User: An arginine on a loop of my target, a DUF2584 domain-containing protein from Bacillales, sits among several side chains of a nanobody. What does their interface look like?

Target: MGFSIEVNGEIVTHNQAERLGDRSFRLVKDGYHLYPLDSKVDIQIEEQKPPFGTAVITKVEWSSGWTTLFYELVSLSSVN

Starting nanobody: EVKLVESGGGLVQPGGSLRLSCAASGSTVSFFLMGWYRQTPGKQRDLVADIGRSGSTRYGDSVKGRFTISRDNTKNTVYLQMNSLKPEDTAVYYCYGVDDDENVYWGQGTQVTVSS

Predicted starting complex, target first:
């Protein structure tokens, strides 16, 4: 009935990201999610795990109840 | 179990060269991205260089023009040729690889010391 949007500060992949290039990825998430564009965000496999690196989100698309993220992997975590 | 093993580190005088190697052992994992970070005490790891499966390269600004990264996809091995070394290049150099599921693998590190 209503429309909801989740604000996210990090990318959580659940091993579902699709590789588009050597450092470029596409991730489809259920629901509508809002992310900062063109700034570094942490990236991690699961919500309760430490980030494995940082990425820059270059595009966010909303369609039919889904969010599609496009991101570039920028750096990897130094130590956890 | 996948392990990355670095070799080629050591002590060298300023202006000298070293060649680092890093190979995956005990695994058939294919990495789409392999490369090197380095770390000095008290600082975060900095990108030195990486190379994609397609051969695309990326270099840190401080090493561009002096270091050359290459890889052998058939051996899951990455190489770093370091020329014109400076005291500022002194660090522990860590090999890394990223597989198709974005699992990240790190080596144990190899010390490079540039000093007279």
């Amino acid at each position: 009935m209503g429309f909801s949007i989740e604000v996210n500060g990090e990318i959580v992949t659940h091993n579902q990201a699709e590789r588009l290039g050597d450092r470029s990825f596409r991730l489809v998430k259920d629901g509508y999610h809002l992310y900062p564009l063109d700034s570094k965000v942490d990236i991690q496999i699961e919500e309760q795990k430490p980030p494995f690196g940082t990425a820059v989100i270059t595009k966010v698309e909303w369609s039919s109840g889904w969010t599609t993220l496009f991101y570039e992997l920028v750096s990897l975590s130094s130590v956890n | 179990e996948v392990k990355l093993v670095e070799s080629g580190g050591g002590l060298v005088q300023p202006g000298g060269s070293l060649r680092l190697s890093c190979a995956a052992s005990g695994s058939t994992v294919s990495f789409f991205l392999m490369g090197w970070y380095r770390q000095t005490p008290g600082k975060q790891r900095d990108l030195v260089a990486d190379i994609g499966r397609s051969g695309s390269t990326r270099y840190g600004d401080s090493v561009k023009g002096r270091f050359t990264i290459s890889r052998d996809n058939t051996k899951n091995t990455v190489y770093l040729q370091m020329n014109s070394l400076k005291p500022e290049d002194t660090a522990v150099y860590y090999c890394y690889g990223v597989d198709d599921d974005e699992n990240v693998y790190w080596g144990q590190g190899t010390q490079v010391t540039v000093s007279s």

Advisor: All structures and binding outcomes here are computed, not measured. Numbering runs sequentially along each chain, without an antibody scheme.

That arginine is target R23. It forms a salt bridge with binder D50, hydrogen-bonds to binder S56 and lies against binder L33 and R58. Nearby, target D22 meets the CDR2 serines, and target R19 pairs with binder D100. CDR3 and the framework cover a largely hydrophobic patch of target F25, F52, Y71 and L76.

User: What happens with F32→N + R53→S in the binder?

Advisor: Together they are expected to help greatly. In CDR1, F32 rests against target R19, D22 and F25, while asparagine reaches only R19. In CDR2, serine removes a positive charge close to target R19, and its backbone hydrogen-bonds to target D22. Relief of repulsion is plausible, though neither swap is isolated. This becomes the working design.

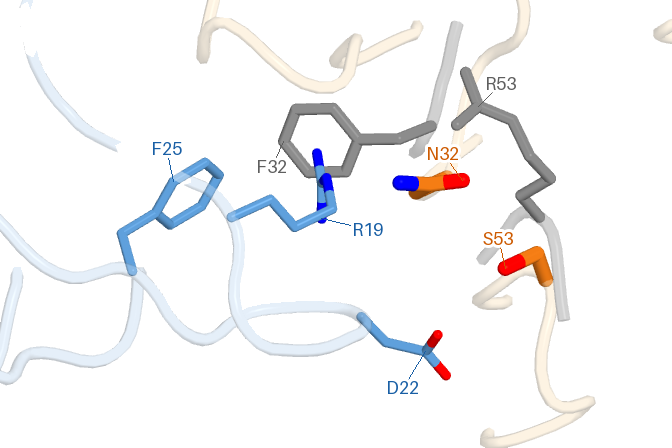
F32→N + R53→S, with old side chains gray, new ones orange and target R19, D22 and F25 blue. Each close-up shows one of several predicted models, with close polar atoms joined by dashes; the text follows the consensus of the predictions, so the two can differ.

User: What about E102→D?

Advisor: It is expected to hurt badly. E102 in CDR3 lies across target F25, F52, Y71 and L73 and hydrogen-bonds to Y71. With aspartate, no reliable binding arrangement emerges. The charge is unchanged, so the extra carbon's reach probably matters.

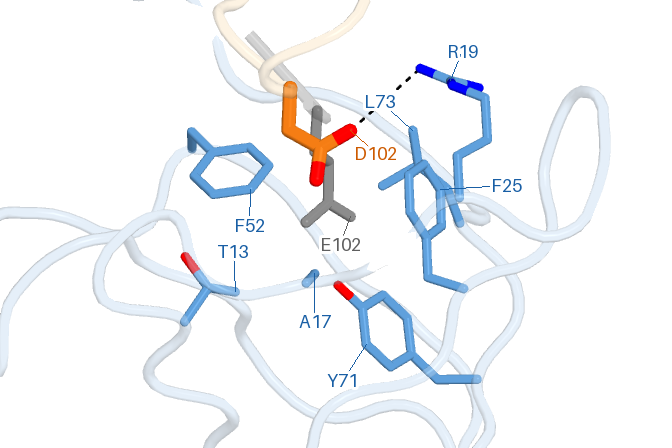
E102→D beside target F25, F52, Y71 and L73.

User: And I51→Y + Y96→L + D101→N?

Advisor: This set is expected to help, and it joins the working design. In CDR3, leucine keeps the contact with target L76, and N101 grazes target A17. Position 51 in CDR2 only brushes target R23 either way. Elsewhere, binder N32 and S53 gain hydrogen bonds to target D22, and binder W106 meets target S78. The benefit may be indirect, and no single swap can claim it.

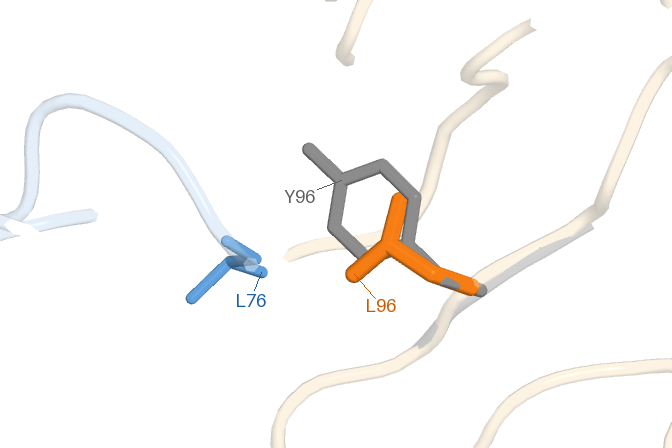
Y96→L beside target L76.

User: How does D50→W fare?

Advisor: Expect it to hurt severely. Tryptophan removes CDR2's salt bridge to target R23, and the nanobody can no longer be placed with confidence. Lost charge and added bulk could both contribute.

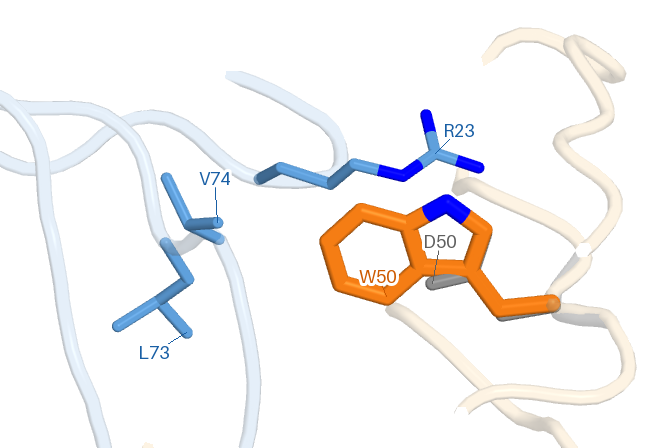
D50→W laid onto the earlier pose, with target R23, L73 and V74.

User: What does S54→K do?

Advisor: It is expected to hurt. This CDR2 position keeps its backbone hydrogen bond to target D22, and lysine adds contact there, but binder N32 and S53 each lose a hydrogen bond to that aspartate. Disturbing the neighbours seems to outweigh any charge attraction.

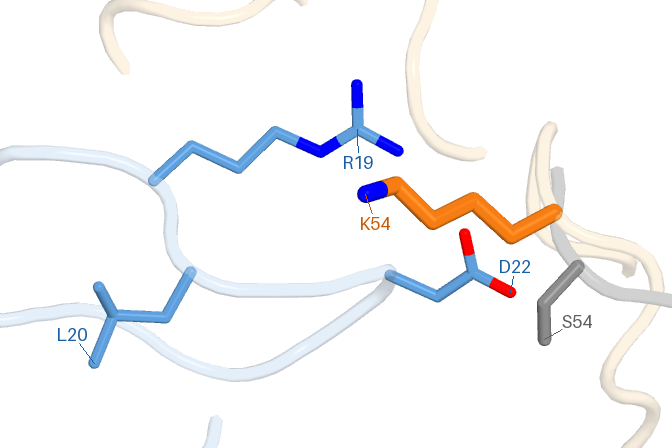
S54→K near target R19, L20 and D22.

User: How about L33→R + G52→R + R58→G?

Advisor: These swaps are expected to hurt heavily, leaving no dependable complex. All three positions border target R23, and binder R58 also hydrogen-bonds to the backbone of target V74. The design gives up that bond and puts two new arginines near a positive residue, either of which could be responsible.

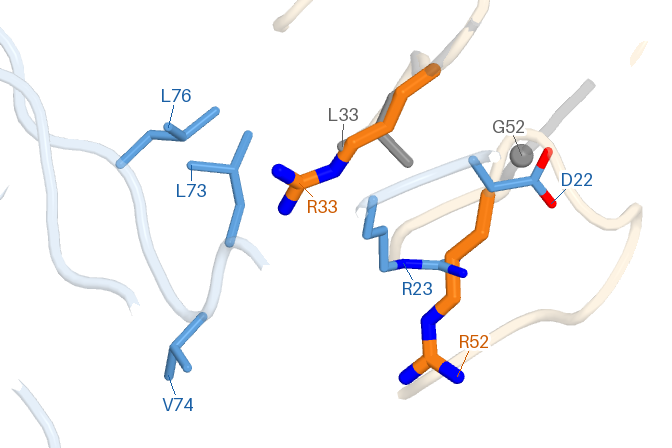
L33→R + G52→R laid onto the earlier pose, with target D22, R23 and V74.

User: And G52→Y?

Advisor: That is expected to hurt a great deal. G52 in CDR2 just skims target D22 and R23, and with tyrosine the docking becomes uncertain. There is probably no room for a ring.

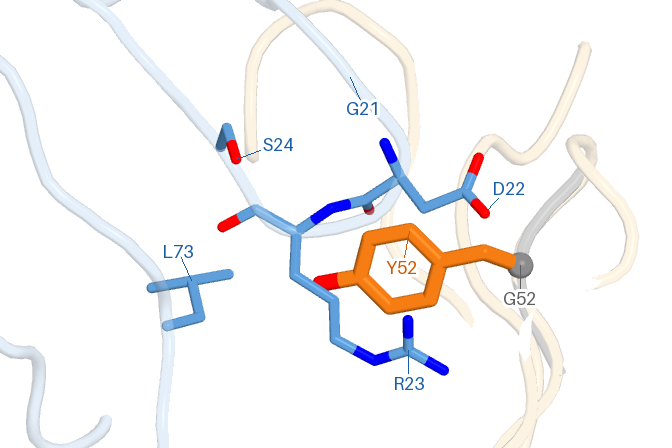
G52→Y laid onto the earlier pose, with target G21, D22 and R23.

User: What about S53→N + D99→E + V104→D?

Advisor: The combination is expected to hurt sharply. V104 in CDR3 sits against target F52, L76 and N80, whereas aspartate hardly reaches L76 and S77. Binder N53 keeps only the backbone hydrogen bond to target D22, and position 99 trades a faint contact with target F25 for one with R19. Putting charge on a hydrophobic patch is a likely cost, though it is not isolated.

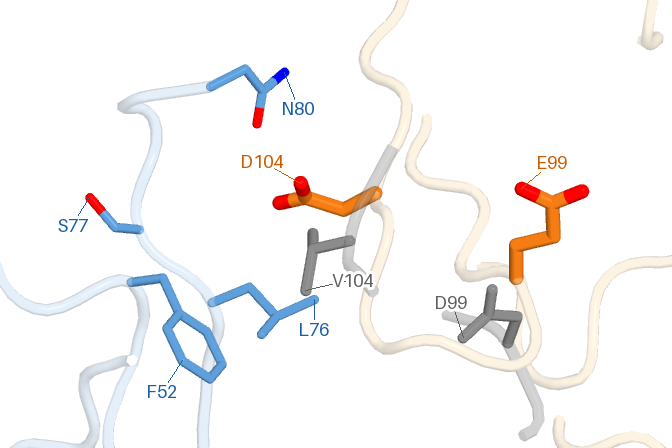
V104→D + D99→E, with target F52, L76, S77 and N80.

User: And G52→Y + S53→R + S56→R?

Advisor: They are expected to hurt greatly, and no convincing fit is found. The two CDR2 serines lose hydroxyls that bond to target D22 and, for S56, R23. The design also adds bulk at 52 and positive charge near the target's arginines.

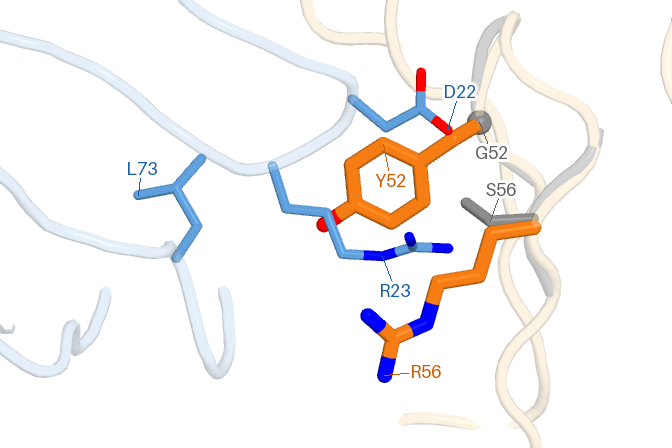
S56→R + G52→Y laid onto the earlier pose, with target D22, R23 and L73.

User: What does R58→G do alone?

Advisor: Even alone it is expected to hurt badly, leaving the binder's position unresolved. R58 in CDR2 sits near the like charge of target R23, but its packing there and its hydrogen bond to the target V74 backbone apparently outweigh the repulsion.

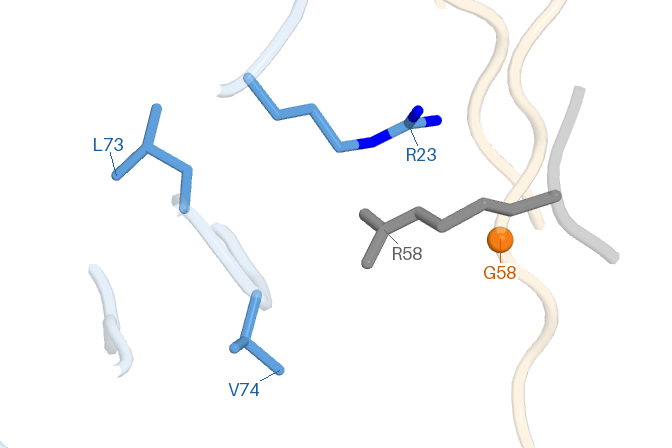
R58→G beside target R23, L73 and V74.

User: How about G55→E + R58→I + V98→G?

Advisor: This design is expected to hurt binding severely, and it has no trustworthy pose. Binder G55 lightly touches target D22, and V98 skims target F25, L73 and L76. Isoleucine cannot make R58's hydrogen bond, though an acid near D22 or a gap in CDR3 may also matter.

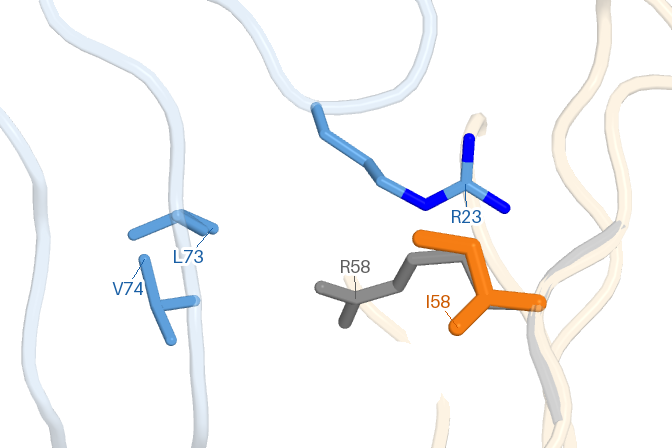
R58→I laid onto the earlier pose, with target R23, L73 and V74.

User: And F31→G?

Advisor: It is expected to help, so the working design takes it on. F31 in CDR1 has no lasting target contact, and glycine only grazes target R19. Binder S53 now nestles against R19 and hydrogen-bonds to the backbones of target G21 and D22, giving up a bond to the D22 side chain. Binder N32 loses its packing on R19 and its bond to D22. Removing the ring may let the loops settle differently.

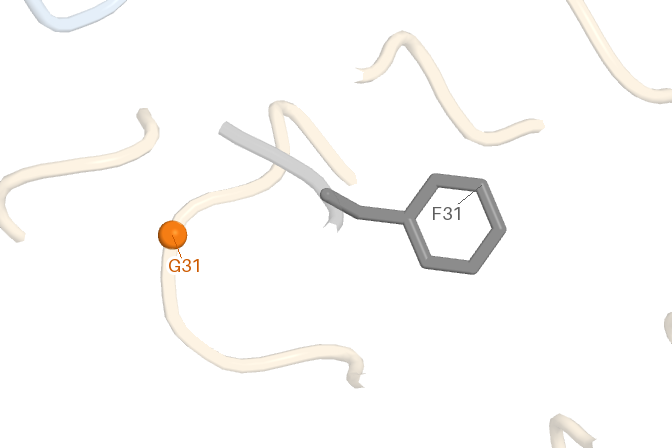
F31→G, with the old binder laid onto the new pose and no target residue close enough to draw.

User: What about G55→P?

Advisor: Proline here is expected to hurt. The backbone hydrogen bond from G55 to target D22 disappears, and binder S53 loses its contacts with target R19 and G21. Proline lacks an amide hydrogen and restricts the backbone, which probably distorts this CDR2 turn.

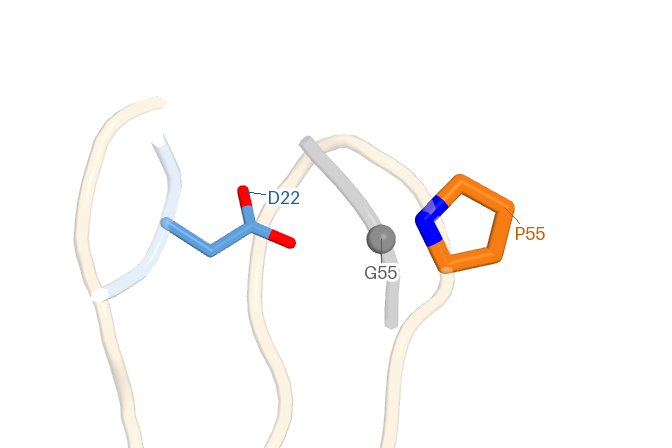
G55→P beside target D22.

User: And N32→W + G52→Y + S54→E?

Advisor: Expect these to hurt greatly, with no reliable complex. Binder N32 only brushes target R19, while the S54 backbone bonds to target D22. Tyrosine at 52 is already damaging alone, so the other swaps cannot be judged.

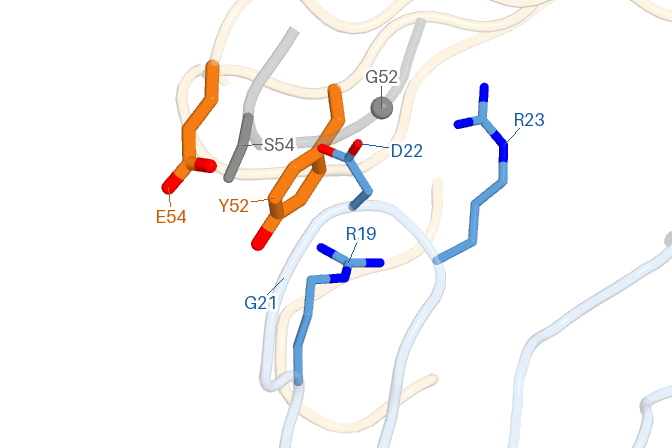
G52→Y + S54→E near target R19, G21, D22 and R23.

User: How does G52→L compare?

Advisor: Leucine is also expected to hurt heavily, again leaving the docking uncertain. Its likeness to the tyrosine result suggests that glycine lets CDR2 approach target D22 and R23 where a large side chain cannot.

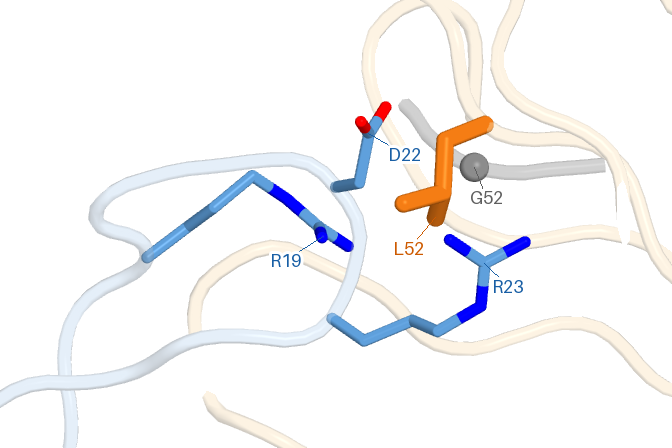
G52→L laid onto the earlier pose, with target R19, D22 and R23.

User: What about D50→Q + S54→T?

Advisor: The pair is expected to hurt badly and yields no credible arrangement. Neutral glutamine cannot replace the salt bridge to target R23, consistent with D50→W. Threonine's branching could also disturb the backbone bond from position 54 to target D22.

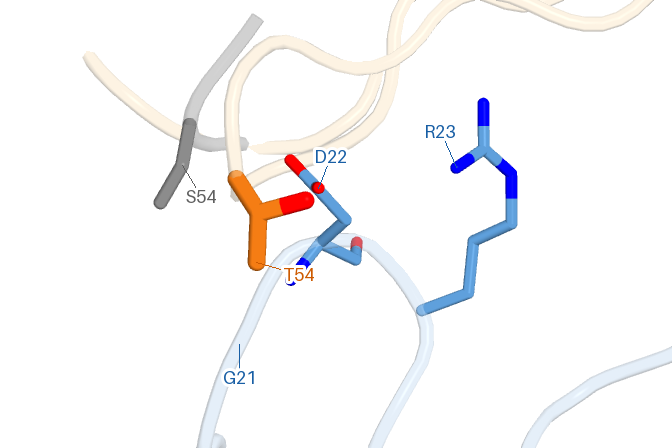
S54→T laid onto the earlier pose, with target G21, D22 and R23.

User: And L33→K + R58→H + D99→E?

Advisor: These are expected to hurt severely, with the binder's placement in doubt. Lysine puts positive charge where leucine lies against target R23, and histidine is probably too short to reach target V74. Binder D99 bonds to target R19 through its backbone, which glutamate could in principle preserve. The effects cannot be separated.

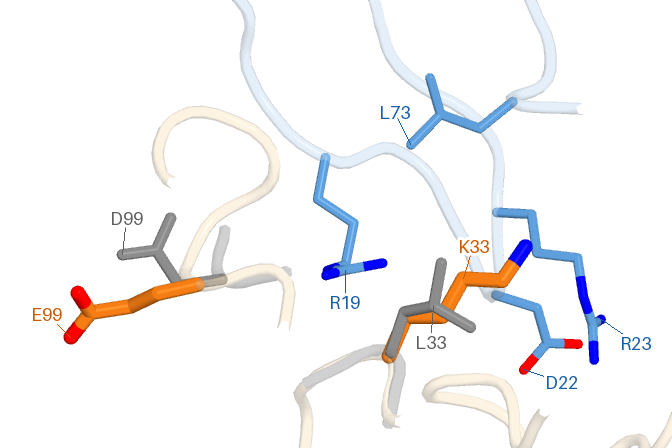
L33→K + D99→E laid onto the earlier pose, with target R19, D22 and R23.

User: What does S54→F do?

Advisor: It is expected to make little difference, so serine stays. Phenylalanine keeps the backbone bond to target D22 and leans on target G21, while binder S53 loses a bond to the D22 backbone. Bulk alone therefore seems not to explain the lysine result.

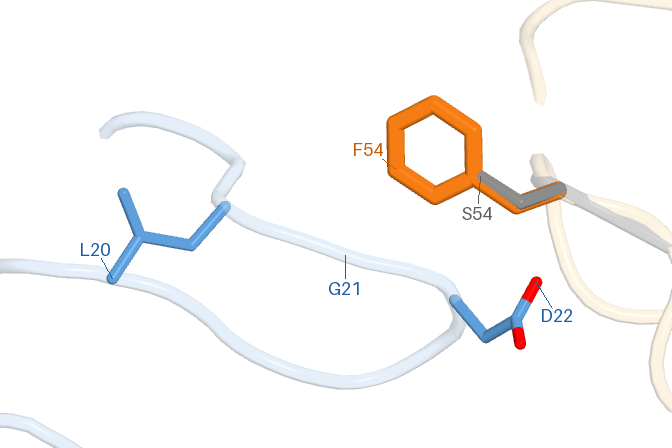
S54→F near target L20, G21 and D22.

User: And N32→D?

Advisor: Binding is expected to stay about level, and the swap is not kept. Either residue only grazes target R19, so the acid gains no salt bridge, and binder S53 loses its hydrogen bond to that arginine.

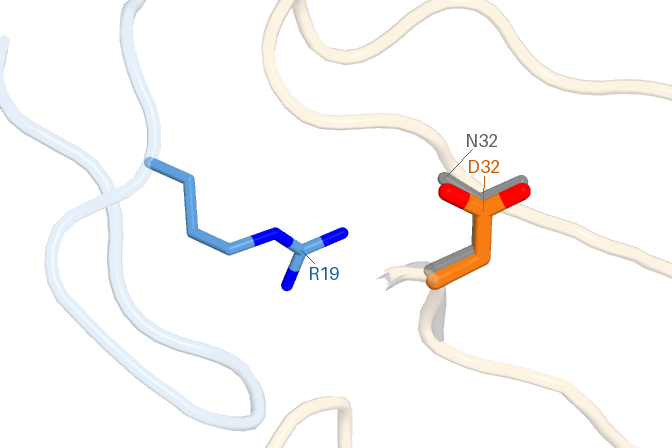
N32→D near target R19.

User: Which design comes out best overall?

Advisor: The working design carrying F31→G + F32→N + I51→Y + R53→S + Y96→L + D101→N. It is predicted to bind far better than the start, with a confidently modelled interface.

Its sequence: EVKLVESGGGLVQPGGSLRLSCAASGSTVSGNLMGWYRQTPGKQRDLVADYGSSGSTRYGDSVKGRFTISRDNTKNTVYLQMNSLKPEDTAVYYCLGVDDNENVYWGQGTQVTVSS

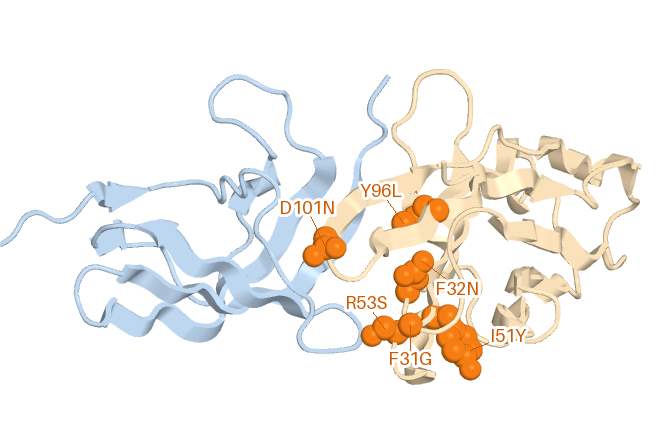
The final complex, with the target pale blue, the binder pale orange and side chains that differ from the start as orange spheres.

User: So what does this target want from a binder?

Advisor: The predictions favor surrounding target R23 with an acid at binder position 50, leucine at 33, serine at 56 and a long arginine at 58 that reaches the target V74 backbone. Along target R19 to D22, they favor a compact CDR2 rich in hydrogen bonds, with glycines at 52 and 55 and serine at 53, while binder D100 pairs with R19. Glycine is preferred to phenylalanine at binder 31, and 32 and 54 allow some variation.

On the hydrophobic patch, they favor a full-length glutamate at binder 102 reaching target Y71, with nonpolar L96, V104 and W106 covering target L76 and F52. They disfavor bulk at 52, proline at 55, lysine at 54, losing the acid at 50 and shortening 58 or 102. Extra positive charge beside the target's arginines and an acid at 104 also look unfavorable, though that evidence comes from combined swaps.